Designing a minibinder against a DUF2019 domain-containing protein

The target was a DUF2019 domain-containing protein from Actinomycetes, or possibly one domain of it.

Target sequence: MTSSVPPDVPALIERYEALAVAWDTEAVAKRANKIFDQLHAIALHLRPDAEGRKRLEALLAHPNRGVRLKAAGDCLAWASPAAVSALEELVTPRGRHSLSAETTLQEFRAGRMSVDW

Starting binder: SLAERLEELLASYRPESAPASIVHEVVAAAPQVELSPESRRRLRRLLRANPERTRRILRLFPSARDFVEEVRALR

The predicted pose of the binder on its target:
């Protein structure tokens, strides 16, 4: 649902969720790269907005582990304690995205992760 | 262990058909572990099959850049 003004936060979150689900299983490199760029652009738009941050943090409880990983990574831009907790929950029990979650926590805690790009 | 899980992921997917999220997971974790020579060769293939994907991951984890470049340059 596109209008002549920038999409509102609820519409952006719906798009982010759909893209993150698609990102989780997309095997075609060109499509996956486009999805990654679109997710990043949405996160940049939501990051400065209090409602946007709250809505992204709601995705930390999403049933799809890939959505939780992407949302957690984006919520680290404001050092979200909920994002850290979500990443810890992805590490144990071990499963899809556990390695990424563990690496993300290690890099974030060491100050090596680029969270503001 | 982290190394065992990473080697399992590398063995489970062909470079040309690995989901982007798996490429992300492998590239992000690989600098932190010592991989067998075979697994390093599989990683090289994965990196060479996914250059744009790798570039995007390195924006997130810039500390992995030197490792990734070393692996891609393997003879």
């Amino acid at each position: 649902m596109t209008s002549s003004v920038p999409p509102d936060v609820p519409a952006l979150i719906e798009r982010y969720e759909a893209l993150a689900v698609a990102w989780d299983t997309e095997a075609v490199a060109k499509r996956a790269n486009k999805i990654f760029d679109q997710l990043h652009a949405i996160a940049l738009h939501l990051r400065p907005d209090a409602e946007g941050r709250k809505r992204l943090e709601a995705l930390l409880a999403h049933p799809n582990r890939g959505v939780r990983l992407k949302a957690a990574g984006d919520c680290l831009a404001w050092a979200s304690p909920a994002a850290v907790s979500a990443l810890e929950e992805l590490v144990t029990p071990r499963g899809r995205h556990s390695l990424s979650a563990e690496t993300t926590l290690q890099e974030f805690r060491a100050g090596r992760m680029s969270v503001d790009w | 262990s982290l190394a065992e899980r990473l080697e399992e992921l590398l063995a489970s997917y062909r470079p040309e058909s690995a989901p982007a999220s798996i490429v992300h997971e492998v590239v992000a974790a690989a600098p932190q572990v010592e991989l067998s020579p075979e697994s390093r060769r599989r990683l090289r293939r994965l990196l060479r099959a996914n250059p744009e994907r790798t570039r995007r991951i390195l924006r997130l984890f810039p500390s992995a850049r030197d490792f990734v470049e070393e692996v891609r340059a393997l003879r």

Every structure and every shift in binding described here came from computation, not from experiment.

1. The first change was F61L, in a binder loop where Phe61 lay against the target's Thr104, Glu107 and Met113. The calculation disfavored it, and the starting design remained the current lead. The variant could not be placed reliably, so its contacts were unknown; leucine may have filled the space less well than the broad aromatic ring.

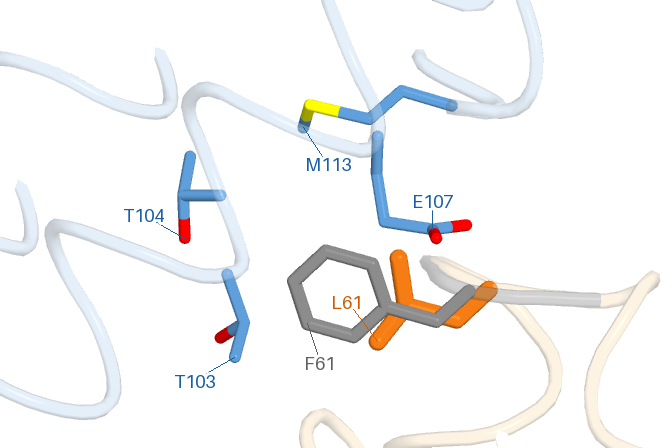
F61L beside target Thr103, Thr104, Glu107 and Met113, with the old side chain in gray, the new one in orange and target residues in blue. Each close-up shows one of several predicted models, with close polar atoms joined by dashes; a bond that most other predictions lack is treated as absent in the text.

2. S21Y and P62L came together. Ser21, on helix 2, touched target Trp23 and hydrogen-bonded to Arg96 and the Asp24 backbone, while Pro62, on helix 5, rested on target Ser114. The result was a large predicted loss. No dependable model of the complex emerged, and neither change could be singled out.

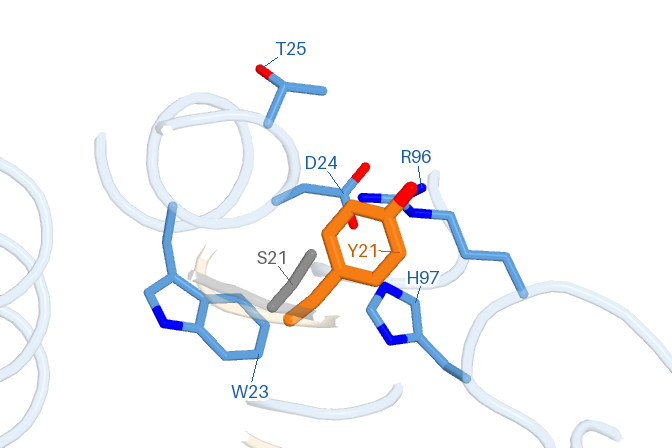
S21Y, with the variant laid onto the earlier design's pose, near target Trp23, Asp24, Arg96 and His97.

3. A20M, A28E and Q32N all fell on helix 2. Ala20 shared a backbone hydrogen bond with target Glu26, Ala28 touched target Thr103, and Gln32 hydrogen-bonded to target Gln106. The set was predicted to impair binding. Its placement on the target was uncertain, so crowding by the longer side chains at the alanine sites was only a possibility.

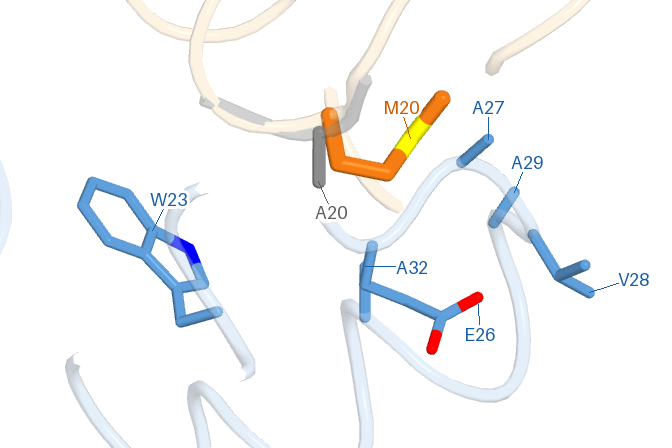
A20M near target Trp23, Glu26, Ala27 and Ala29.

4. This step paired S21W with L60M. Ser21 contacted target Trp23, Asp24 and Arg96; Leu60, on helix 4, leaned on target Trp117 and bonded backbone to backbone with Ser114. The pair was favored by the calculation and became the current lead. Trp21 lay against target Arg96 and His97, and Met60 added target Phe36 to the leucine's contacts. Either the broad indole or the flexible methionine could have improved the packing.

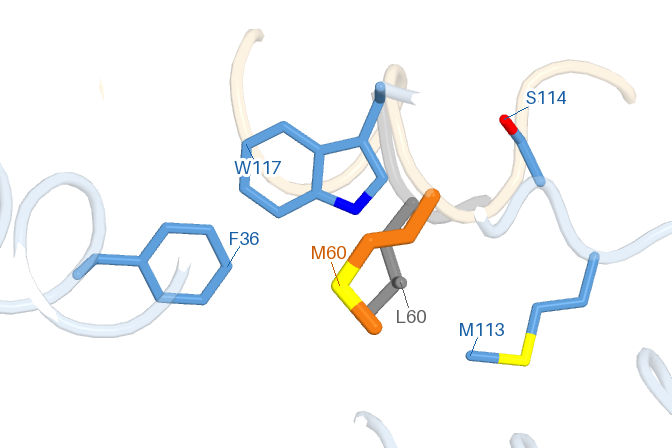
L60M among target Phe36, Met113, Ser114 and Trp117.

5. R56A replaced a helix 4 arginine that ran along target Asn33 and Phe36 and formed a salt bridge with Asp37. The variant was inferior by the score. Ala56 reached only Phe36, which suggested that the charge pair, the long side chain's packing, or both had been contributing.

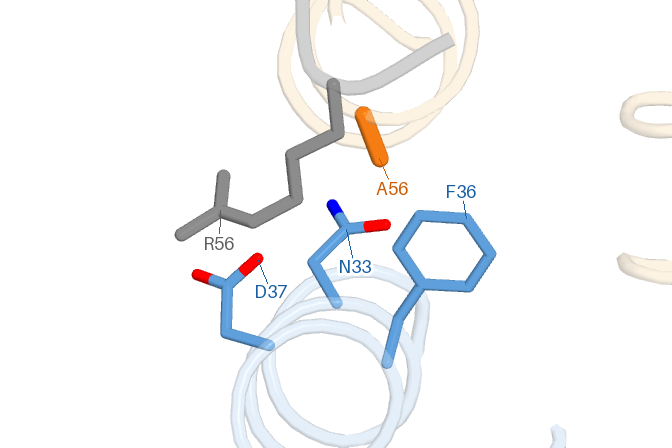
R56A facing target Asn33, Phe36 and Asp37.

6. R59D reversed the charge of a helix 4 residue that rested against target Trp117. A predicted loss followed. Asp59 still touched the tryptophan, although binder Arg53 lost its bond to the backbone of target Ala32. An electron-rich indole generally suits a cation better than a carboxylate, which may have been the difference.

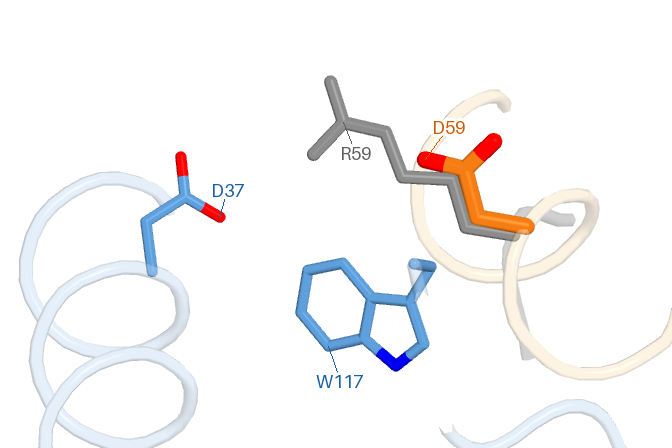
R59D with target Asp37 and Trp117.

7. R53I altered another helix 4 arginine, which hydrogen-bonded to target Asn33 and the Ala32 backbone and touched Phe36. Predicted binding was essentially unchanged, and the current lead stayed. Ile53 contacted only Asn33, while binder Arg56 gained a hydrogen bond to that residue. The bonds made by Arg53 thus appeared dispensable or replaceable.

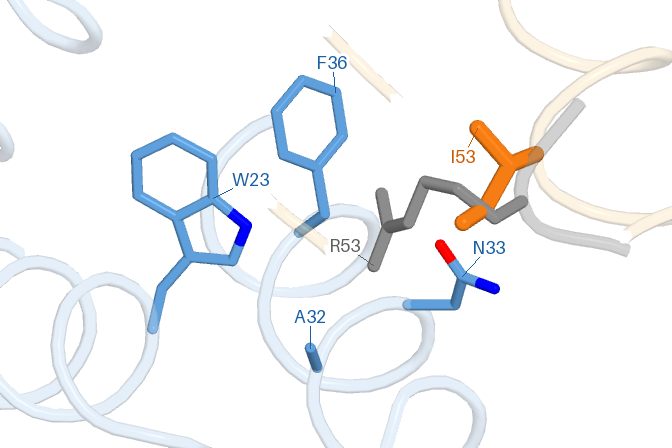
R53I near target Trp23, Ala32, Asn33 and Phe36.

8. E25R, R53H and R59K were combined. Glu25, on helix 2, hydrogen-bonded to the target backbone at Ser98, Leu99 and Ser100; Arg53 met target Ala32, Asn33 and Phe36; and Arg59 met target Trp117. The calculation disfavored the combination. Arg25 bonded to target Thr104 but kept only the Ser100 backbone bond, His53 held Asn33, and Lys59 traded Trp117 for a bond from its backbone to target Ser114. Arginine cannot accept hydrogen bonds as a carboxylate does, a plausible cause that this step did not isolate.

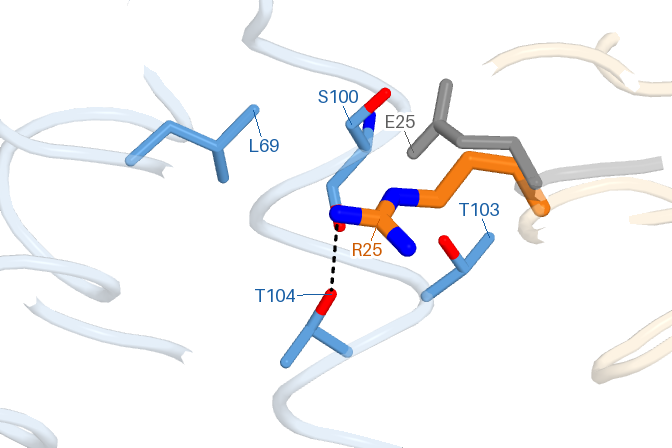
E25R, with the old binder laid onto the new pose, near target Ser100, Thr103 and Thr104.

9. Next came R5D, R53F and M60Q. Arg5, on helix 1, touched target Leu99 and paired with Glu102, but also sat near the target's positive Arg94. Arg53 contacted target Ala32, Asn33 and Phe36, and Met60 contacted target Phe36, Ser114 and Trp117. The trio was predicted to improve binding and was carried forward. Asp5 formed a salt bridge with Arg94, Phe53 lay on Asn33 and Phe36, and Gln60 exchanged Phe36 for target Met113. Turning repulsion into attraction at Arg94 was an appealing explanation, but the credit belonged to the set.

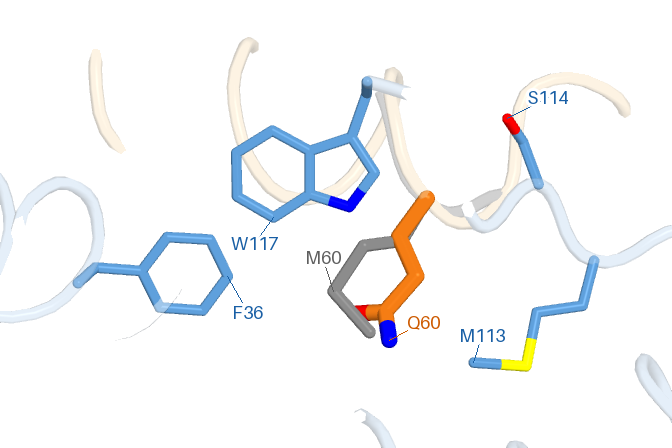
M60Q among target Phe36, Met113, Ser114 and Trp117.

10. W21S and A29H were made on helix 2. Trp21 covered target Arg96 and His97, while the binder's Ala29 only grazed target Leu99 and Thr103. The pair was strongly disfavored by the calculation. Ser21 recovered its original contacts, and His29 hydrogen-bonded to Thr103 and the Leu99 backbone, but binder Leu2 and Ala28 lost contact with Leu99 and Thr103 respectively. The histidine may have made room for itself at its neighbors' expense.

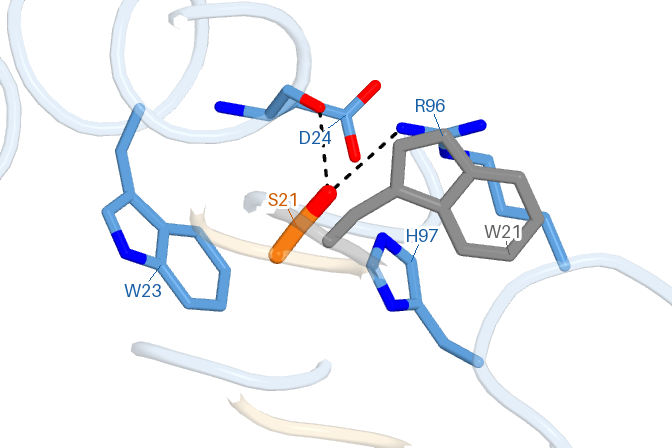
W21S beside target Trp23, Asp24, Arg96 and His97.

11. This step joined E25I, Q32G and F53W. Glu25 bonded to the target backbone from His97 through Ser100, Gln32 bonded to target Glu107, and Phe53 touched target Asn33 and Phe36. The variant was far inferior by the score. Ile25 touched Leu99 and Ser100 without hydrogen bonds, Gly32 had no consistent partner, and Trp53 kept the phenylalanine's contacts. The binder shifted, and its Leu2 and Leu6 left Leu99. Losing the glutamate's bonds probably mattered, though glycine could also have loosened helix 2.

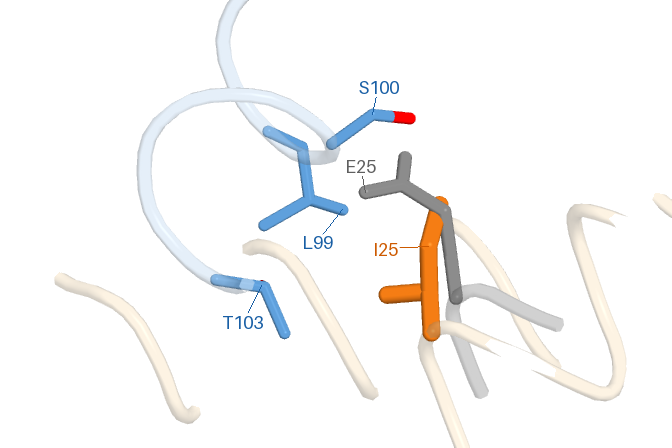
E25I, with the old binder laid onto the new pose, near target Leu99, Ser100 and Thr103.

12. D5A, H24T and E52Q were tried together. Asp5 paired with target Arg94, His24 on helix 2 touched target Trp23 and bonded to Ser100, and Glu52 on helix 4 brushed target Asn33. Binding was predicted to be greatly impaired. Ala5 and Thr24 scarcely reached the target, while Gln52 met target Lys30 and bonded through its backbone to Asn33. These additions apparently could not offset the missing salt bridge and histidine contacts, whose separate costs stayed unknown.

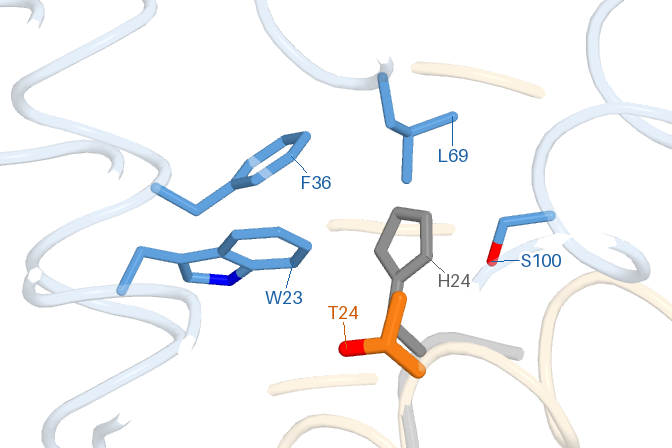
H24T near target Trp23, Phe36, Leu69 and Ser100.

13. W21S was now made alone, replacing the ring that lay on target Arg96 and His97. It brought a predicted loss. Ser21 again bonded to Arg96 and the backbone of target Asp24, so aromatic packing seemed worth more here than those hydrogen bonds. The loss was smaller than in step 10, implying that A29H had done additional harm there.

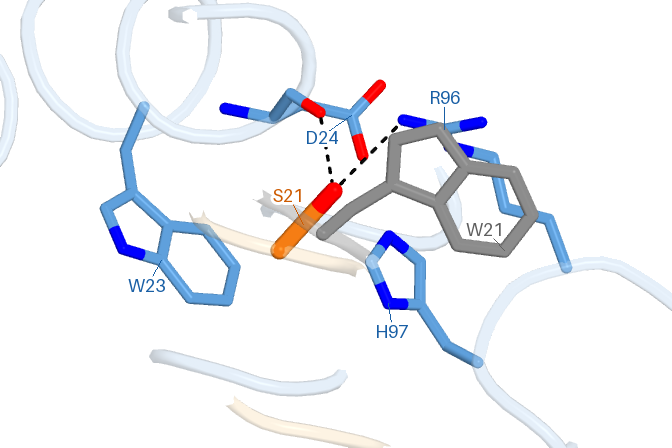
W21S with target Trp23, Asp24, Arg96 and His97.

14. L2R changed a helix 1 leucine that touched target Leu99 and Glu102. The variant was superior by the score and became the current lead. Arg2 retained both contacts, formed a salt bridge with Glu102, and hydrogen-bonded to target Thr103 and Gln106. Its aliphatic stem probably did the leucine's job while its charged tip engaged polar groups that leucine could not.

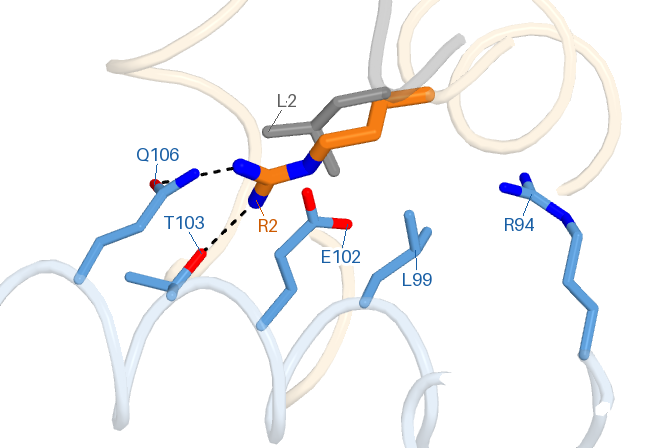
L2R beside target Leu99, Glu102, Thr103 and Gln106.

15. R56P replaced the arginine that bonded to the backbone of target Asn33, touched Phe36 and paired with Asp37. The predicted loss was large. Pro56 still touched Asn33 and Phe36 but made neither polar interaction. As with alanine, the salt bridge was gone, and proline, lacking a backbone amide hydrogen, may also have distorted helix 4.

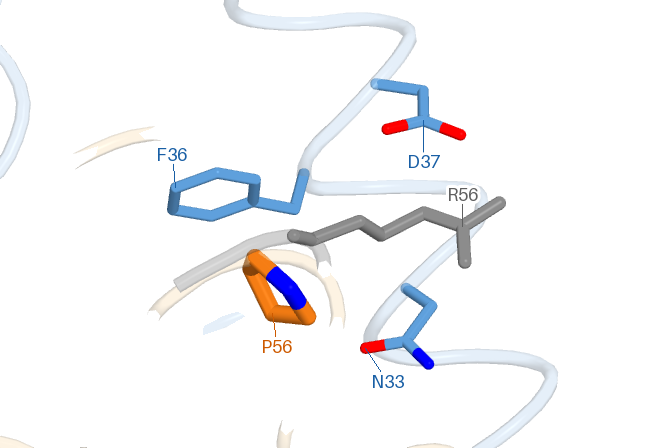
R56P facing target Asn33, Phe36 and Asp37.

16. F53Y added a hydroxyl to a ring that, in the current lead, nestled among target Trp23, Ala29, Ala32, Asn33 and Phe36. The calculation rated the two designs about equal, so Phe53 was retained. Tyr53 hydrogen-bonded to Trp23 but no longer touched target Ala29, and binder His24 lost its bond to target Ser100. These effects may have cancelled, consistent with the tolerance seen in step 7.

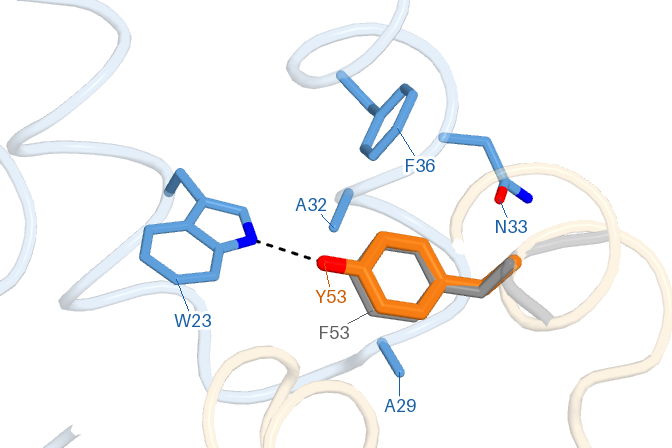
F53Y among target Trp23, Ala29, Ala32, Asn33 and Phe36.

17. E25L substituted the glutamate that bonded to the target backbone at His97, Leu99 and Ser100 and to the Ser100 side chain. The calculation strongly disfavored it. Leu25 touched target Leu99, Ser100 and Thr103 with no hydrogen bonds, the binder moved, and its Arg2 lost the salt bridge to target Glu102. This single change supported the suspicion from step 11 that polar bonds at position 25 held the binder in register.

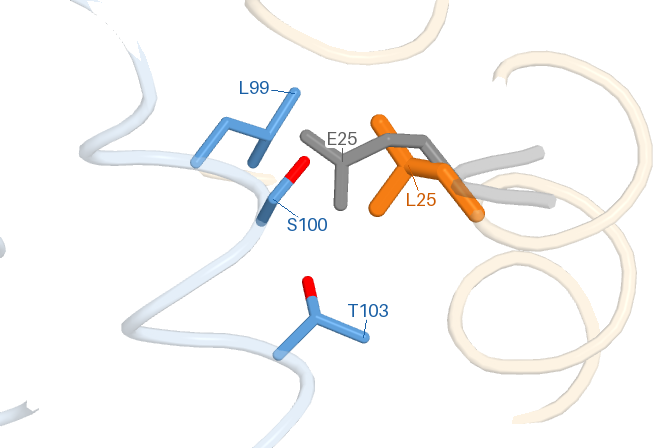
E25L, with the old binder laid onto the new pose, near target Leu99, Ser100 and Thr103.

18. E25N came with A28Y. Glu25 bonded to target His97, Leu99 and Ser100, and Ala28 sat against target Ser100 and Thr103. Together they were predicted to impair binding. Asn25 still hydrogen-bonded to the same residues, and Tyr28 kept the alanine's partners, so the local contacts did not explain the result. A shorter, neutral amide may have been a weaker anchor, or the tyrosine too bulky.

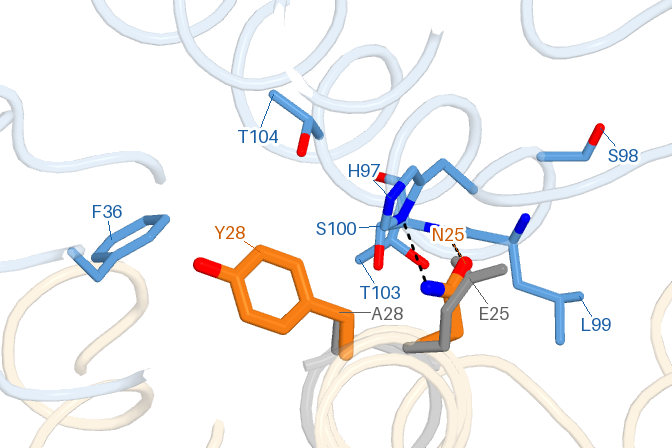
E25N and A28Y near target His97, Leu99, Ser100 and Thr103.

19. S63D changed a helix 5 serine that hydrogen-bonded to target Glu107. A large predicted loss resulted. Asp63 lacked that bond and made only glancing contact with target Arg112. Replacing a hydrogen-bond donor with a negative charge beside a glutamate probably turned attraction into repulsion.

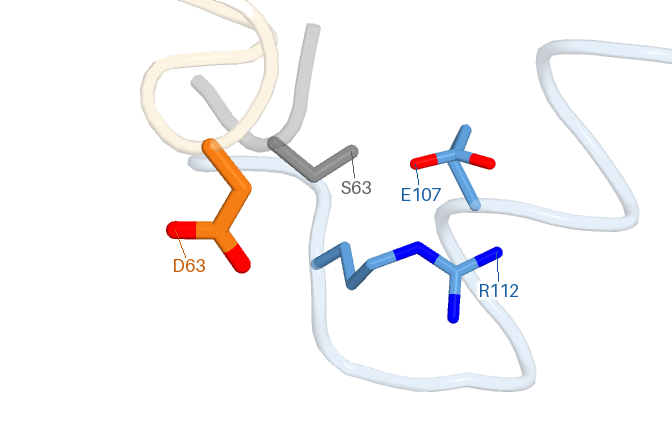
S63D near target Glu107 and Arg112.

The best design overall was the one from step 14, which was far superior to the start by the score and had a confidently predicted interface. It carried L2R, R5D, S21W, R53F and L60Q, the last reached by way of methionine.

Final binder: SRAEDLEELLASYRPESAPAWIVHEVVAAAPQVELSPESRRRLRRLLRANPEFTRRILRQFPSARDFVEEVRALR

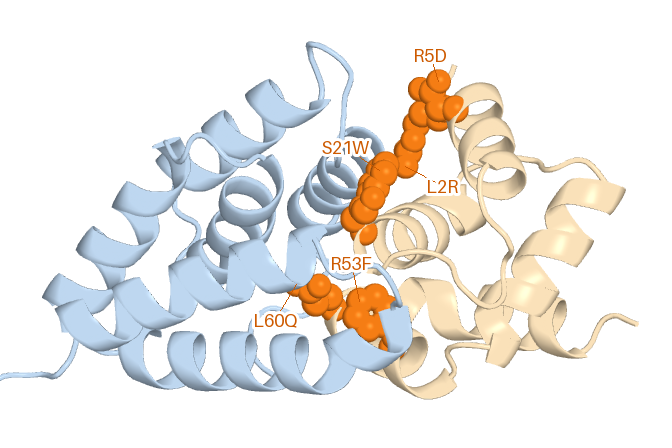
The final complex, with the target in pale blue, the binder in pale orange and the side chains that differ from the start as orange spheres.

The predictions favored a binder anchored by Glu25 on the target backbone around His97 to Ser100. Every variant without that glutamate lost ground, most sharply those with a hydrophobic replacement. Nearby, they favored a broad aromatic side chain at binder position 21, against target Arg96 and His97. On helix 1, the preferred design packed around target Leu99 and offered complementary charges: Arg2 for target Glu102 and Asp5 for target Arg94. Binder Asp5, His24 and Gln60 belonged to this arrangement, though none was tested alone.

Across the rest of the interface, the predictions favored Arg56 opposite target Asp37, arginine over aspartate at position 59 beside target Trp117, an aromatic Phe61 against target Thr104 and Glu107, and a neutral donor, Ser63, for that same glutamate. Binder position 53 was more permissive. The things to avoid, by these calculations, were acidic side chains at binder positions 59 and 63, proline at position 56 and, more tentatively, bulky replacements for the alanines of helix 2 that faced the target.